# Minibinder design against a bacterial DUF4177 domain-containing protein

The binder covered an exposed strand edge on a bacterial DUF4177 domain-containing protein, along with a neighboring loop rich in aromatic and acidic side chains. All structures and binding effects here were computed, and would take experiments to confirm.

Target sequence: MGANAMQLLEECIERLRKDRLTEAHLRDLGSVIMTDNAKQQHLLYLQTATTAVTSEVIGMLMVKDGAVSDGPFDYADWPYKTVLDAINEGWRVIRFPVQLPVGHTQDTHITCEFILEKWE

Starting binder, 64 residues: PTVYLRGQMKPPDPNHRERLYVAADGPEETSFFVTVPVDPGDTAAEVRARAFREAQRRAEEAAQ

Modelled complex:
């Protein structure tokens, strides 16, 4: 149950204690609960040069609304320039990249990959 | 082979007519880059499909 629904529940309890709770108050709470339950998971894959959340984002993929998107062609239009920017916009990291051994990445094109989620 | 695209990469030069993707192959999940041309009027979906076909071709060639 989201923070908004909990606040409304607390308000309903206070109104009940004062004998001022109405059917409309309960229907409003129910509406918010149903909206929270309807939230969908979105996924964001971000590739970076290092495992640091402040490292520059150099690759992206987004899964949203049942569809996969590679983001805008123009890098200037990409939504996040670092993983930290995405975290500050409400994304939660669900997979951190594994740090590779020294020398492992030489003749391969391996990047660090974060997987993030957001529920909206 | 089990090939999939892991995302679009930042292009090194925004004036070039190419796009770079990260692809992965198979049970070892070895990643590699795929570069494909972008023609005037191409949609993102067309460019992605071109990248997927190139990734698949390279994975099949590497399996020989």
């Amino acid at each position: 149950m989201g923070a908004n629904a909990m606040q409304l529940l607390e308000e309903c309890i206070e109104r009940l204690r004062k004998d001022r709770l109405t059917e409309a108050h309960l229907r409003d709470l129910g509406s918010v609960i149903m909206t929270d339950n309807a939230k969908q998971q979105h996924l964001l894959y971000l590739q970076t040069a290092t495992t640091a959340v402040t490292s520059e984002v150099i690759g992206m993929l987004m899964v949203k609304d049942g569809a996969v998107s590679d983001g805008p062609f123009d890098y200037a239009d990409w939504p996040y320039k670092t993983v930290l920017d995405a975290i500050n916009e409400g994304w939660r990291v669900i997979r951190f990249p594994v740090q590779l051994p020294v020398g492992h990445t030489q003749d391969t094109h391996i990047t660090c990959e974060f997987i993030l989620e957001k529920w909206e | 082979p089990t090939v999939y695209l892991r995302g679009q990469m930042k292009p090194p030069d925004p004036n070039h007519r190419e796009r770079l993707y990260v692809a992965a192959d198979g049970p070892e999940e070895t990643s590699f880059f795929v570069t494909v041309p972008v023609d005037p009027g191409d949609t993102a979906a067309e460019v992605r499909a071109r990248a997927f076909r190139e990734a698949q071709r390279r994975a099949e060639e590497a399996a020989q």

In the starting model, the binder's first strand paired with the target's backbone at Ile58 and Met60. Its second strand and its helix lay against the target loop carrying Asp70 and Phe73. Each step made changes to the reference, meaning the best design so far, and was compared with it.

## 1. Lys10→Phe and Arg48→Tyr

Our model suggested that Lys10→Phe with Arg48→Tyr greatly hindered recognition of the target. In the reference, binder Lys10 and Arg48 formed salt bridges with target Glu56 and Asp70, respectively. Aromatic replacements could supply neither positive charge, a plausible reason why the variant could not be placed reliably on the target.

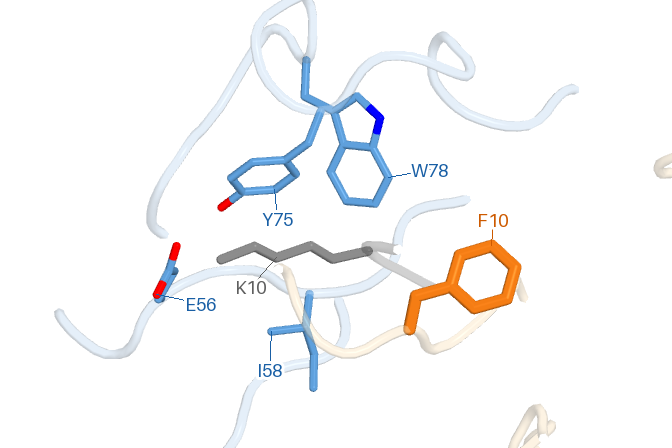
Lys10→Phe near target Glu56, Ile58 and Tyr75, with the old side chain gray, the new one orange and target residues blue. In every panel, a dashed line is a polar contact in that particular model; only those that persist from model to model count as bonds in the text.

## 2. Arg6→Pro, Met9→Asn and Lys10→Val

Adding Arg6→Pro, Met9→Asn and Lys10→Val was predicted to make binding much weaker. All three fell in the binder's first strand, and no dependable complex emerged. They removed the charges that paired with target Glu113 and Glu56 and the methionine that rested on target Ile58 and Gly59. Proline, which lacks a backbone NH, may also have distorted the strand.

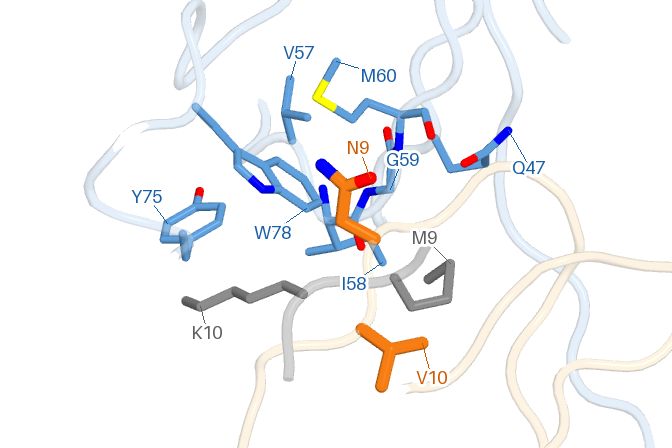
Met9→Asn and Lys10→Val, overlaid on the reference pose, near target Ile58, Gly59 and Tyr75.

## 3. Arg6→Gly, Gln8→Lys and Lys10→Phe

For Arg6→Gly, Gln8→Lys and Lys10→Phe, the predicted call was reduced binding. Binder Gln8 had lain against target Trp78 and hydrogen-bonded to the backbone of Asp70, Gly71 and Pro72. Lysine may have fitted that site less well than an amide, but the strand also gave up two salt-bridging residues. The binding mode was left uncertain.

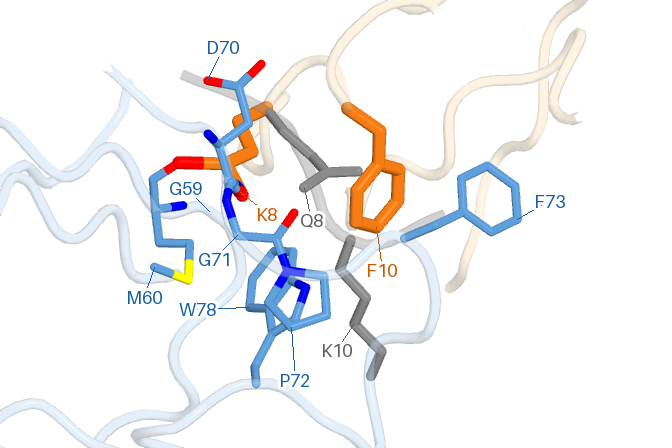
Gln8→Lys and Lys10→Phe with target Met60, Asp70, Pro72 and Trp78.

## 4. Gln8→Asn and Pro14→Glu

Per the model, Gln8→Asn with Pro14→Glu probably lowered affinity for the target. Asparagine kept the amide at binder position 8 on a shorter side chain, while binder Pro14 sat in a loop without any lasting target contact. Losing proline could have loosened that loop, but with no trustworthy pose, the cause remained open.

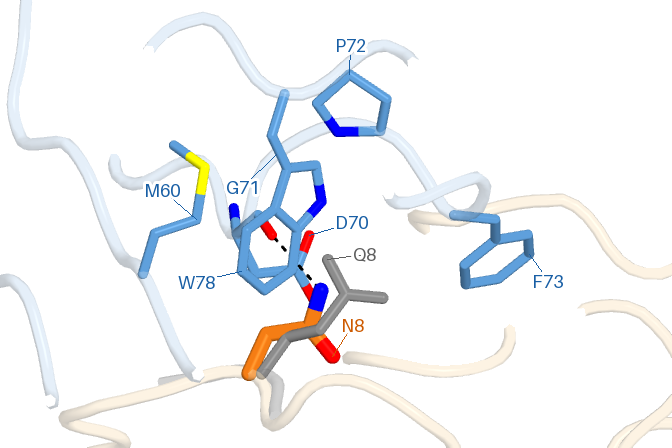
Gln8→Asn beside target Asp70, Gly71, Pro72 and Trp78.

## 5. Arg19→Ser, Phe32→Gln and Ala44→Gly

Together, Arg19→Ser, Phe32→Gln and Ala44→Gly were expected to weaken the complex. Binder Arg19, on the second strand, and Ala44, on the helix, had both pressed against target Phe73, whereas binder Phe32 only grazed target His109. The variant's placement was unresolved, though two smaller side chains would likely have left the Phe73 ring less covered.

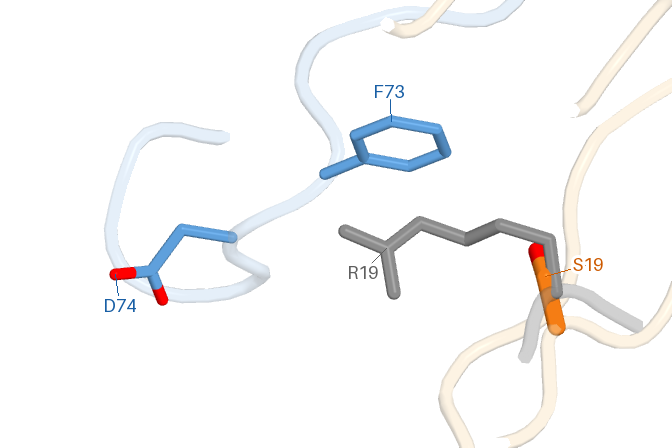
Arg19→Ser near target Phe73 and Asp74.

## 6. Arg6→Glu, Gln8→Asn and Phe32→Met

Our model suggested that Arg6→Glu, Gln8→Asn and Phe32→Met hindered recognition of the target. Reversing the charge at binder position 6 put an acid where arginine had paired with target Glu113. Repulsion was therefore plausible, but the model settled on no clear arrangement, and the other two changes could have contributed.

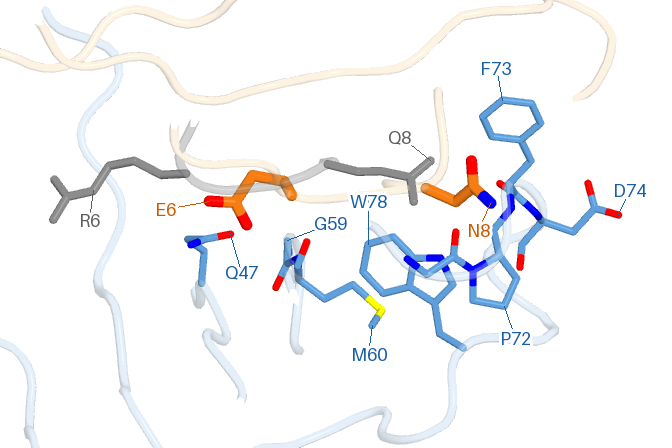
Gln8→Asn and Arg6→Glu, overlaid on the reference pose, near target Gln47, Met60, Pro72 and Trp78.

## 7. Met9→Thr, Arg19→Val and Arg48→Leu

Introducing Met9→Thr, Arg19→Val and Arg48→Leu was predicted to make binding weaker. These shortened the binder side chains that had reached target Ile58 and Gly59, Phe73, and Asp70, respectively. Leucine also had no charge to offer Asp70. Less coverage and a missing salt bridge could explain the result, although the modelled complex was too uncertain to tell.

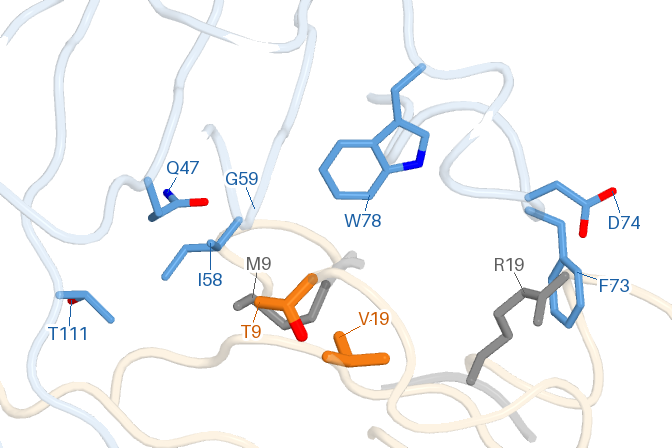
Met9→Thr and Arg19→Val with target Ile58, Gly59 and Phe73.

## 8. Arg19→Glu and Tyr21→Thr

The prediction for Arg19→Glu with Tyr21→Thr was reduced binding. Both lay on the binder's second strand, where arginine had leaned on target Phe73 and tyrosine on target Asp70. No reliable pose was found. Glutamate may have been unwelcome near the target's acidic Asp70 and Asp74, and threonine offered much less surface than tyrosine.

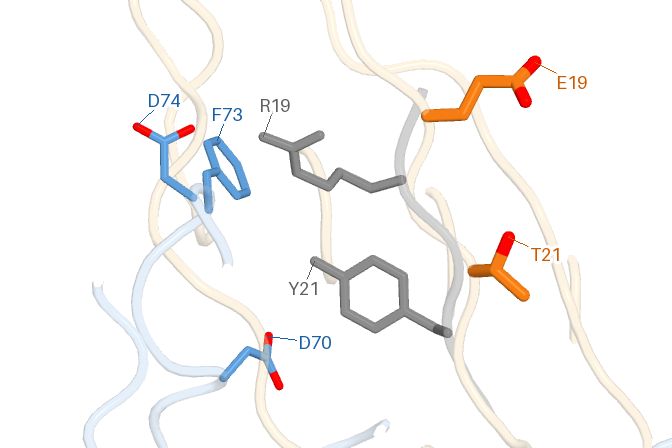
Arg19→Glu and Tyr21→Thr, overlaid on the reference pose, near target Asp70, Phe73 and Asp74.

## 9. Met9→Tyr, Lys10→Phe and Phe33→Ser

According to the model, Met9→Tyr, Lys10→Phe and Phe33→Ser probably lowered affinity. Two bulky rings entered the binder's pairing strand at the cost of the charge facing target Glu56, and its third strand lost the ring that had touched target His109. Any of these could have mattered, and the variant had no well-defined position on the target.

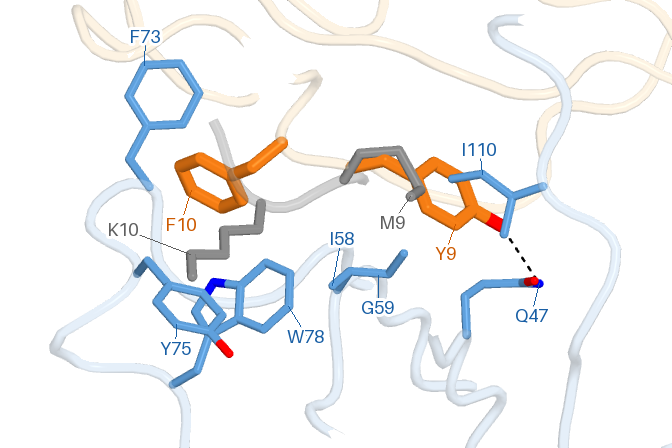
Lys10→Phe and Met9→Tyr near target Ile58, Gly59 and Tyr75.

## 10. Lys10→Arg and Arg19→Glu

Lys10→Arg with Arg19→Glu was expected to weaken the complex. Arginine preserved the charge at binder position 10, though its broader tip might have fitted differently against target Ile58 and Tyr75. As in step 8, glutamate at binder position 19 faced an acidic loop, making it a reasonable suspect. The pose was again doubtful, and the starting design remained the reference.

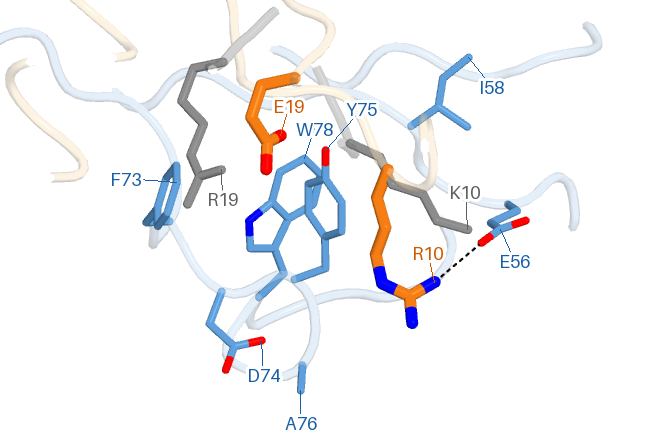
Lys10→Arg and Arg19→Glu with target Glu56, Tyr75, Phe73 and Asp74.

## 11. Gln8→Asn and Arg19→Trp

Our model suggested that Gln8→Asn with Arg19→Trp greatly enhanced recognition of the target. Binder Trp19 still lay on target Phe73 and added a hydrogen bond to target Asp70, as suits a broad ring bearing an NH donor. Binder Asn8 kept glutamine's contacts except the bond to target Gly71. Nearby, binder Leu5 gained contact with target Leu61 and Asp70, and binder Arg6 with target Tyr45.

Asn8 had also appeared in steps 4 and 6, which pointed toward tryptophan or the pairing, but neither change was tested alone. This variant became the reference.

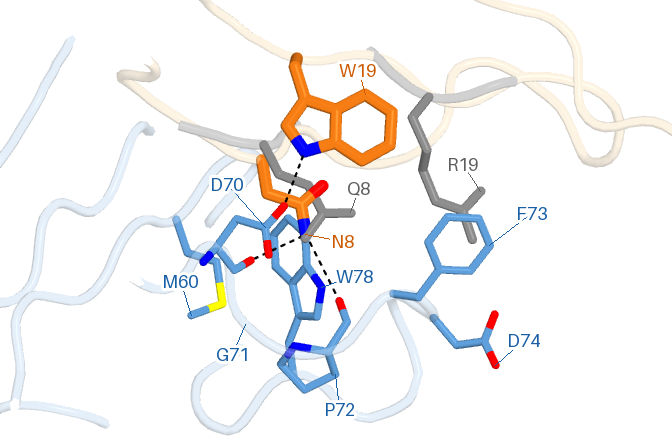
Gln8→Asn and Arg19→Trp with target Asp70, Pro72, Phe73 and Trp78.

## 12. Asn8→Gln, Trp19→Arg and Asp25→Pro

Making Asn8→Gln, Trp19→Arg and Asp25→Pro was predicted to leave binding much weaker. The two reversions restored the bond to target Gly71 but gave up tryptophan's bond to target Asp70, and the new packing by binder Leu5 and Arg6 disappeared. Fresh hydrogen bonds from binder Tyr21 to target Asp70 and binder Arg6 to target Gln47 apparently did not compensate. Binder position 25 stayed off the interface, though proline could have strained its strand.

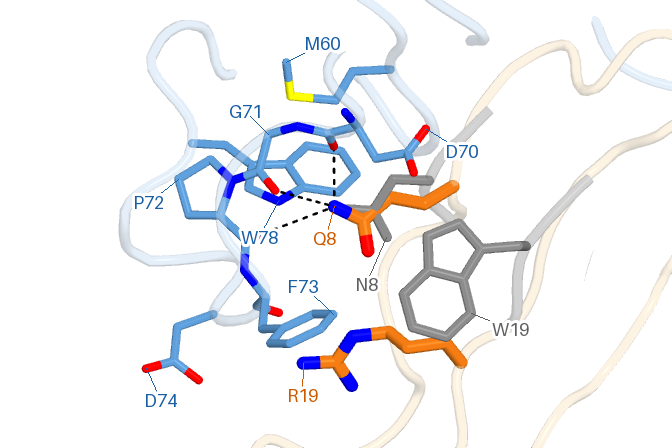
Asn8→Gln and Trp19→Arg with target Asp70, Gly71, Phe73 and Trp78.

## 13. Glu18→Arg, Gln56→Leu and Arg58→Met

For Glu18→Arg, Gln56→Leu and Arg58→Met, the predicted call was enhanced binding. Binder position 18 lay on the second strand, and positions 56 and 58 on the helix. None held a steady contact with the target before or after, so the contacts did not explain the gain. An effect on the binder's own fold was possible. All three changes were carried into the new reference.

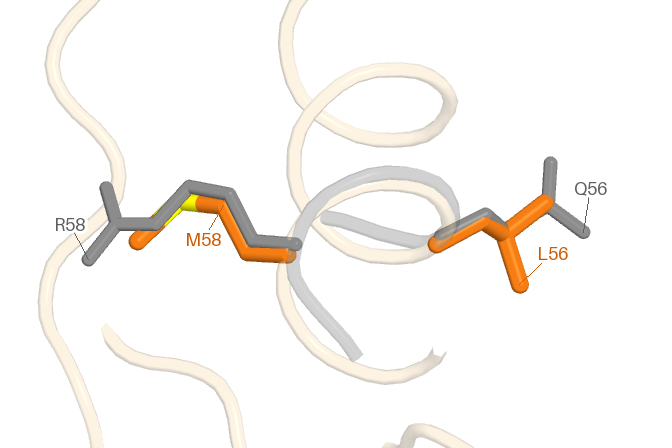
Arg58→Met and Gln56→Leu on the binder, with no target residue close enough to draw.

## 14. Gly7→Arg, Trp19→Phe and Gly41→Asp

Per the model, Gly7→Arg, Trp19→Phe and Gly41→Asp probably lowered affinity sharply. Binder Arg7 reached target Tyr45 and Gln47 and formed a salt bridge with Glu113, but binder Leu5 and Arg6 lost their packing on target Leu61 and Tyr45, perhaps through crowding. Binder Phe19, lacking a donor, only brushed target Asp70 and no longer rested on Phe73. Binder Asp41 made no lasting contact. The new salt bridge seemed a poor trade for these losses.

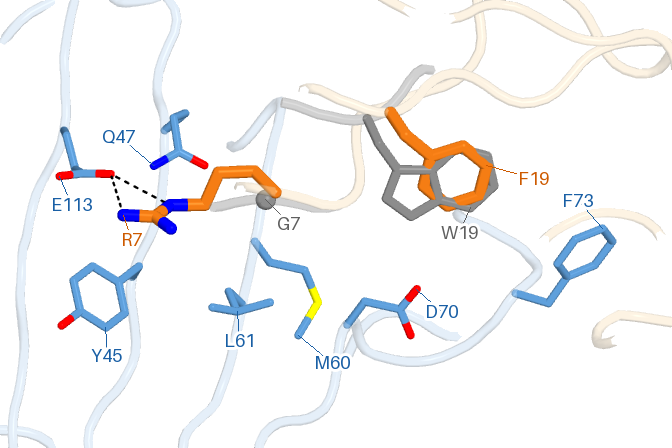
Gly7→Arg and Trp19→Phe with target Tyr45, Gln47, Glu113, Asp70 and Phe73.

## 15. Val47→Tyr and Arg48→Ala

Val47→Tyr with Arg48→Ala was expected to weaken the complex greatly. In the reference, both of these binder helix residues touched target Phe73, and Arg48 also paired with target Asp70 and hydrogen-bonded to the Gly71 backbone. Alanine could not replace those polar contacts, and tyrosine may have been too large for valine's space. The model could not place the variant with confidence.

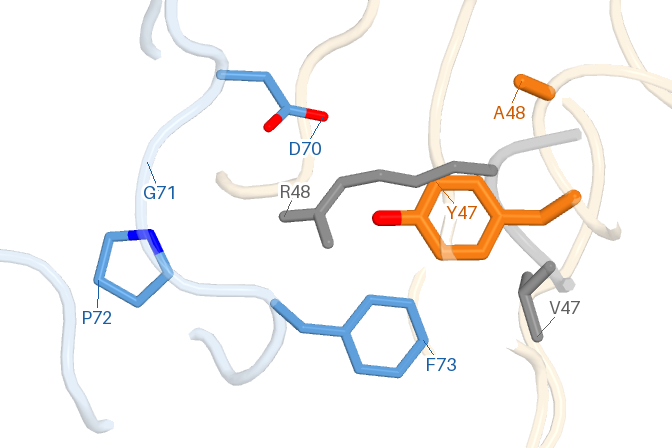
Arg48→Ala and Val47→Tyr, overlaid on the reference pose, near target Asp70, Gly71 and Phe73.

## 16. Asn8→Gln, Leu20→Val and Glu28→Asp

Our model suggested that Asn8→Gln, Leu20→Val and Glu28→Asp strongly hindered recognition of the target. Binder Leu20 had touched target Gln47, while binder Glu28 had no regular partner on the target. Glutamine had fitted binder position 8 in the starting design, but might have sat less well alongside Trp19. Without a credible pose, the size of the drop went unexplained.

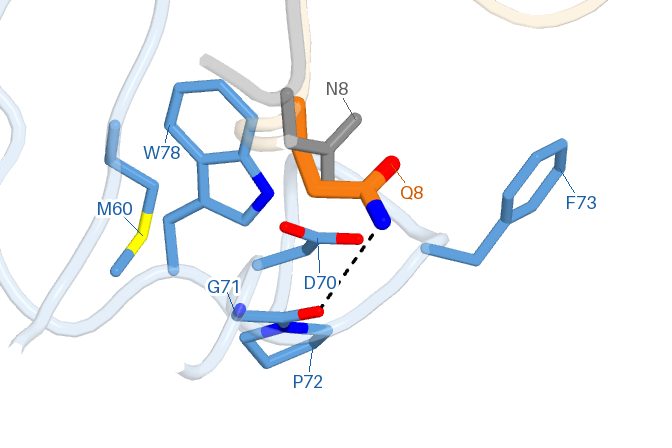
Asn8→Gln beside target Asp70, Gly71, Pro72 and Trp78.

## 17. Arg6→His and Met9→Glu

Adding Arg6→His and Met9→Glu was predicted to make binding about the same. Binder His6 replaced the salt bridge to target Glu113 with a hydrogen bond, exchanged packing on target Tyr45 for Ile110, and removed a positive charge near target Arg95. Binder Glu9 traded packing on target Ile58 and Gly59 for a hydrogen bond to Gln47. Binder Leu20 lost contact with target Gln47, while binder Arg17 gained a bond to the target's Phe73 backbone. Gains and losses seemed to balance, and the reference was kept.

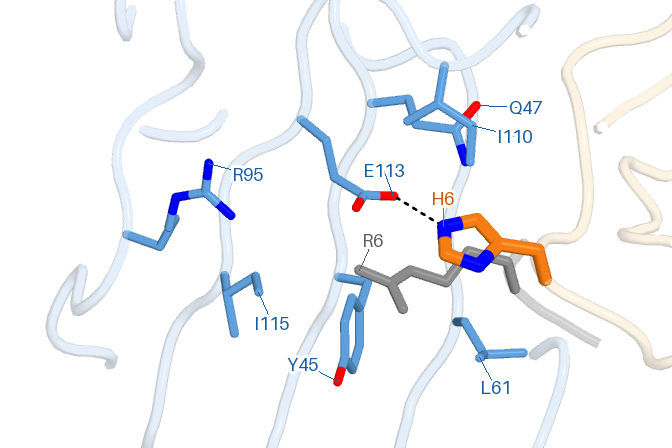
Arg6→His near target Tyr45, Arg95, Ile110 and Glu113.

## 18. Asn8→Ser, Arg17→Ala and Arg48→Ala

The predicted call for Asn8→Ser, Arg17→Ala and Arg48→Ala was greatly reduced binding. All three binder residues had gripped the same target loop, with Arg17 lying on Phe73 and forming a salt bridge to Asp74. None of the small replacements held a steady contact. The binder shifted, and its Trp19 and Arg6 came away from target Phe73 and Tyr45, probably because several anchors went at once.

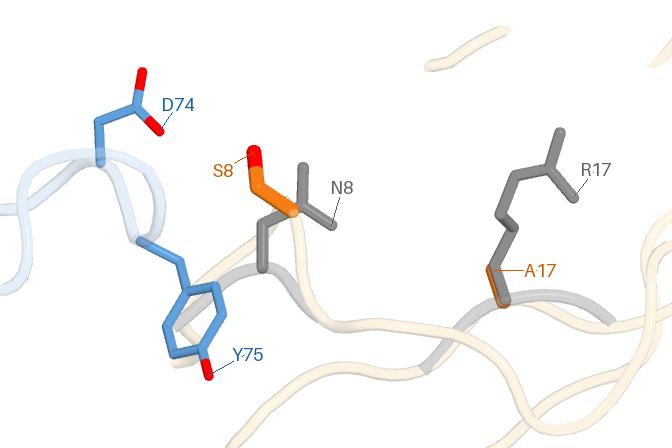
Asn8→Ser and Arg17→Ala near target Asp74 and Tyr75, with the old binder overlaid on the new pose.

## The final design and what the target favors

The best design came from step 13 and carried Gln8→Asn, Glu18→Arg, Arg19→Trp, Gln56→Leu and Arg58→Met. It was predicted to bind far better than the start, with a confidently modelled interface.

Final binder: PTVYLRGNMKPPDPNHRRWLYVAADGPEETSFFVTVPVDPGDTAAEVRARAFREALRMAEEAAQ

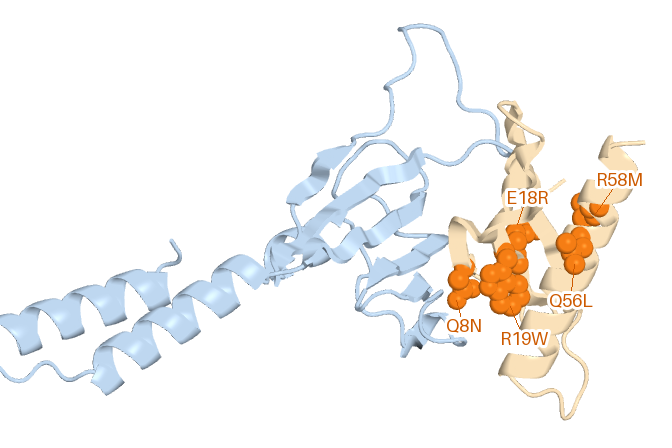
The final complex, with the target pale blue, the binder pale orange and side chains that differ from the start as orange spheres.

The predictions favored a binder that paired a strand with target Ile58 and Met60 while enclosing the loop from Asp70 to Trp78. On that strand, they favored a short amide, Asn8, bonding to the loop's backbone, and Lys10, pairing with target Glu56 and lying against Tyr75. Binder Leu5 added nonpolar contact with target Leu61. Binder positions 6 and 9 appeared more flexible, accepting histidine and glutamate together.

Around target Phe73, the preferred binder residues were Trp19, a large ring able to hydrogen-bond to target Asp70, and the compact Ala44 and Val47. Binder Arg17 and Arg48 flanked the ring and met the charges of target Asp74 and Asp70.

Since changes always came in groups, these preferences remained inferences. The predictions argued against replacing binder Lys10 or Arg48, putting a small or acidic residue at position 19, and shortening several loop-binding side chains at once.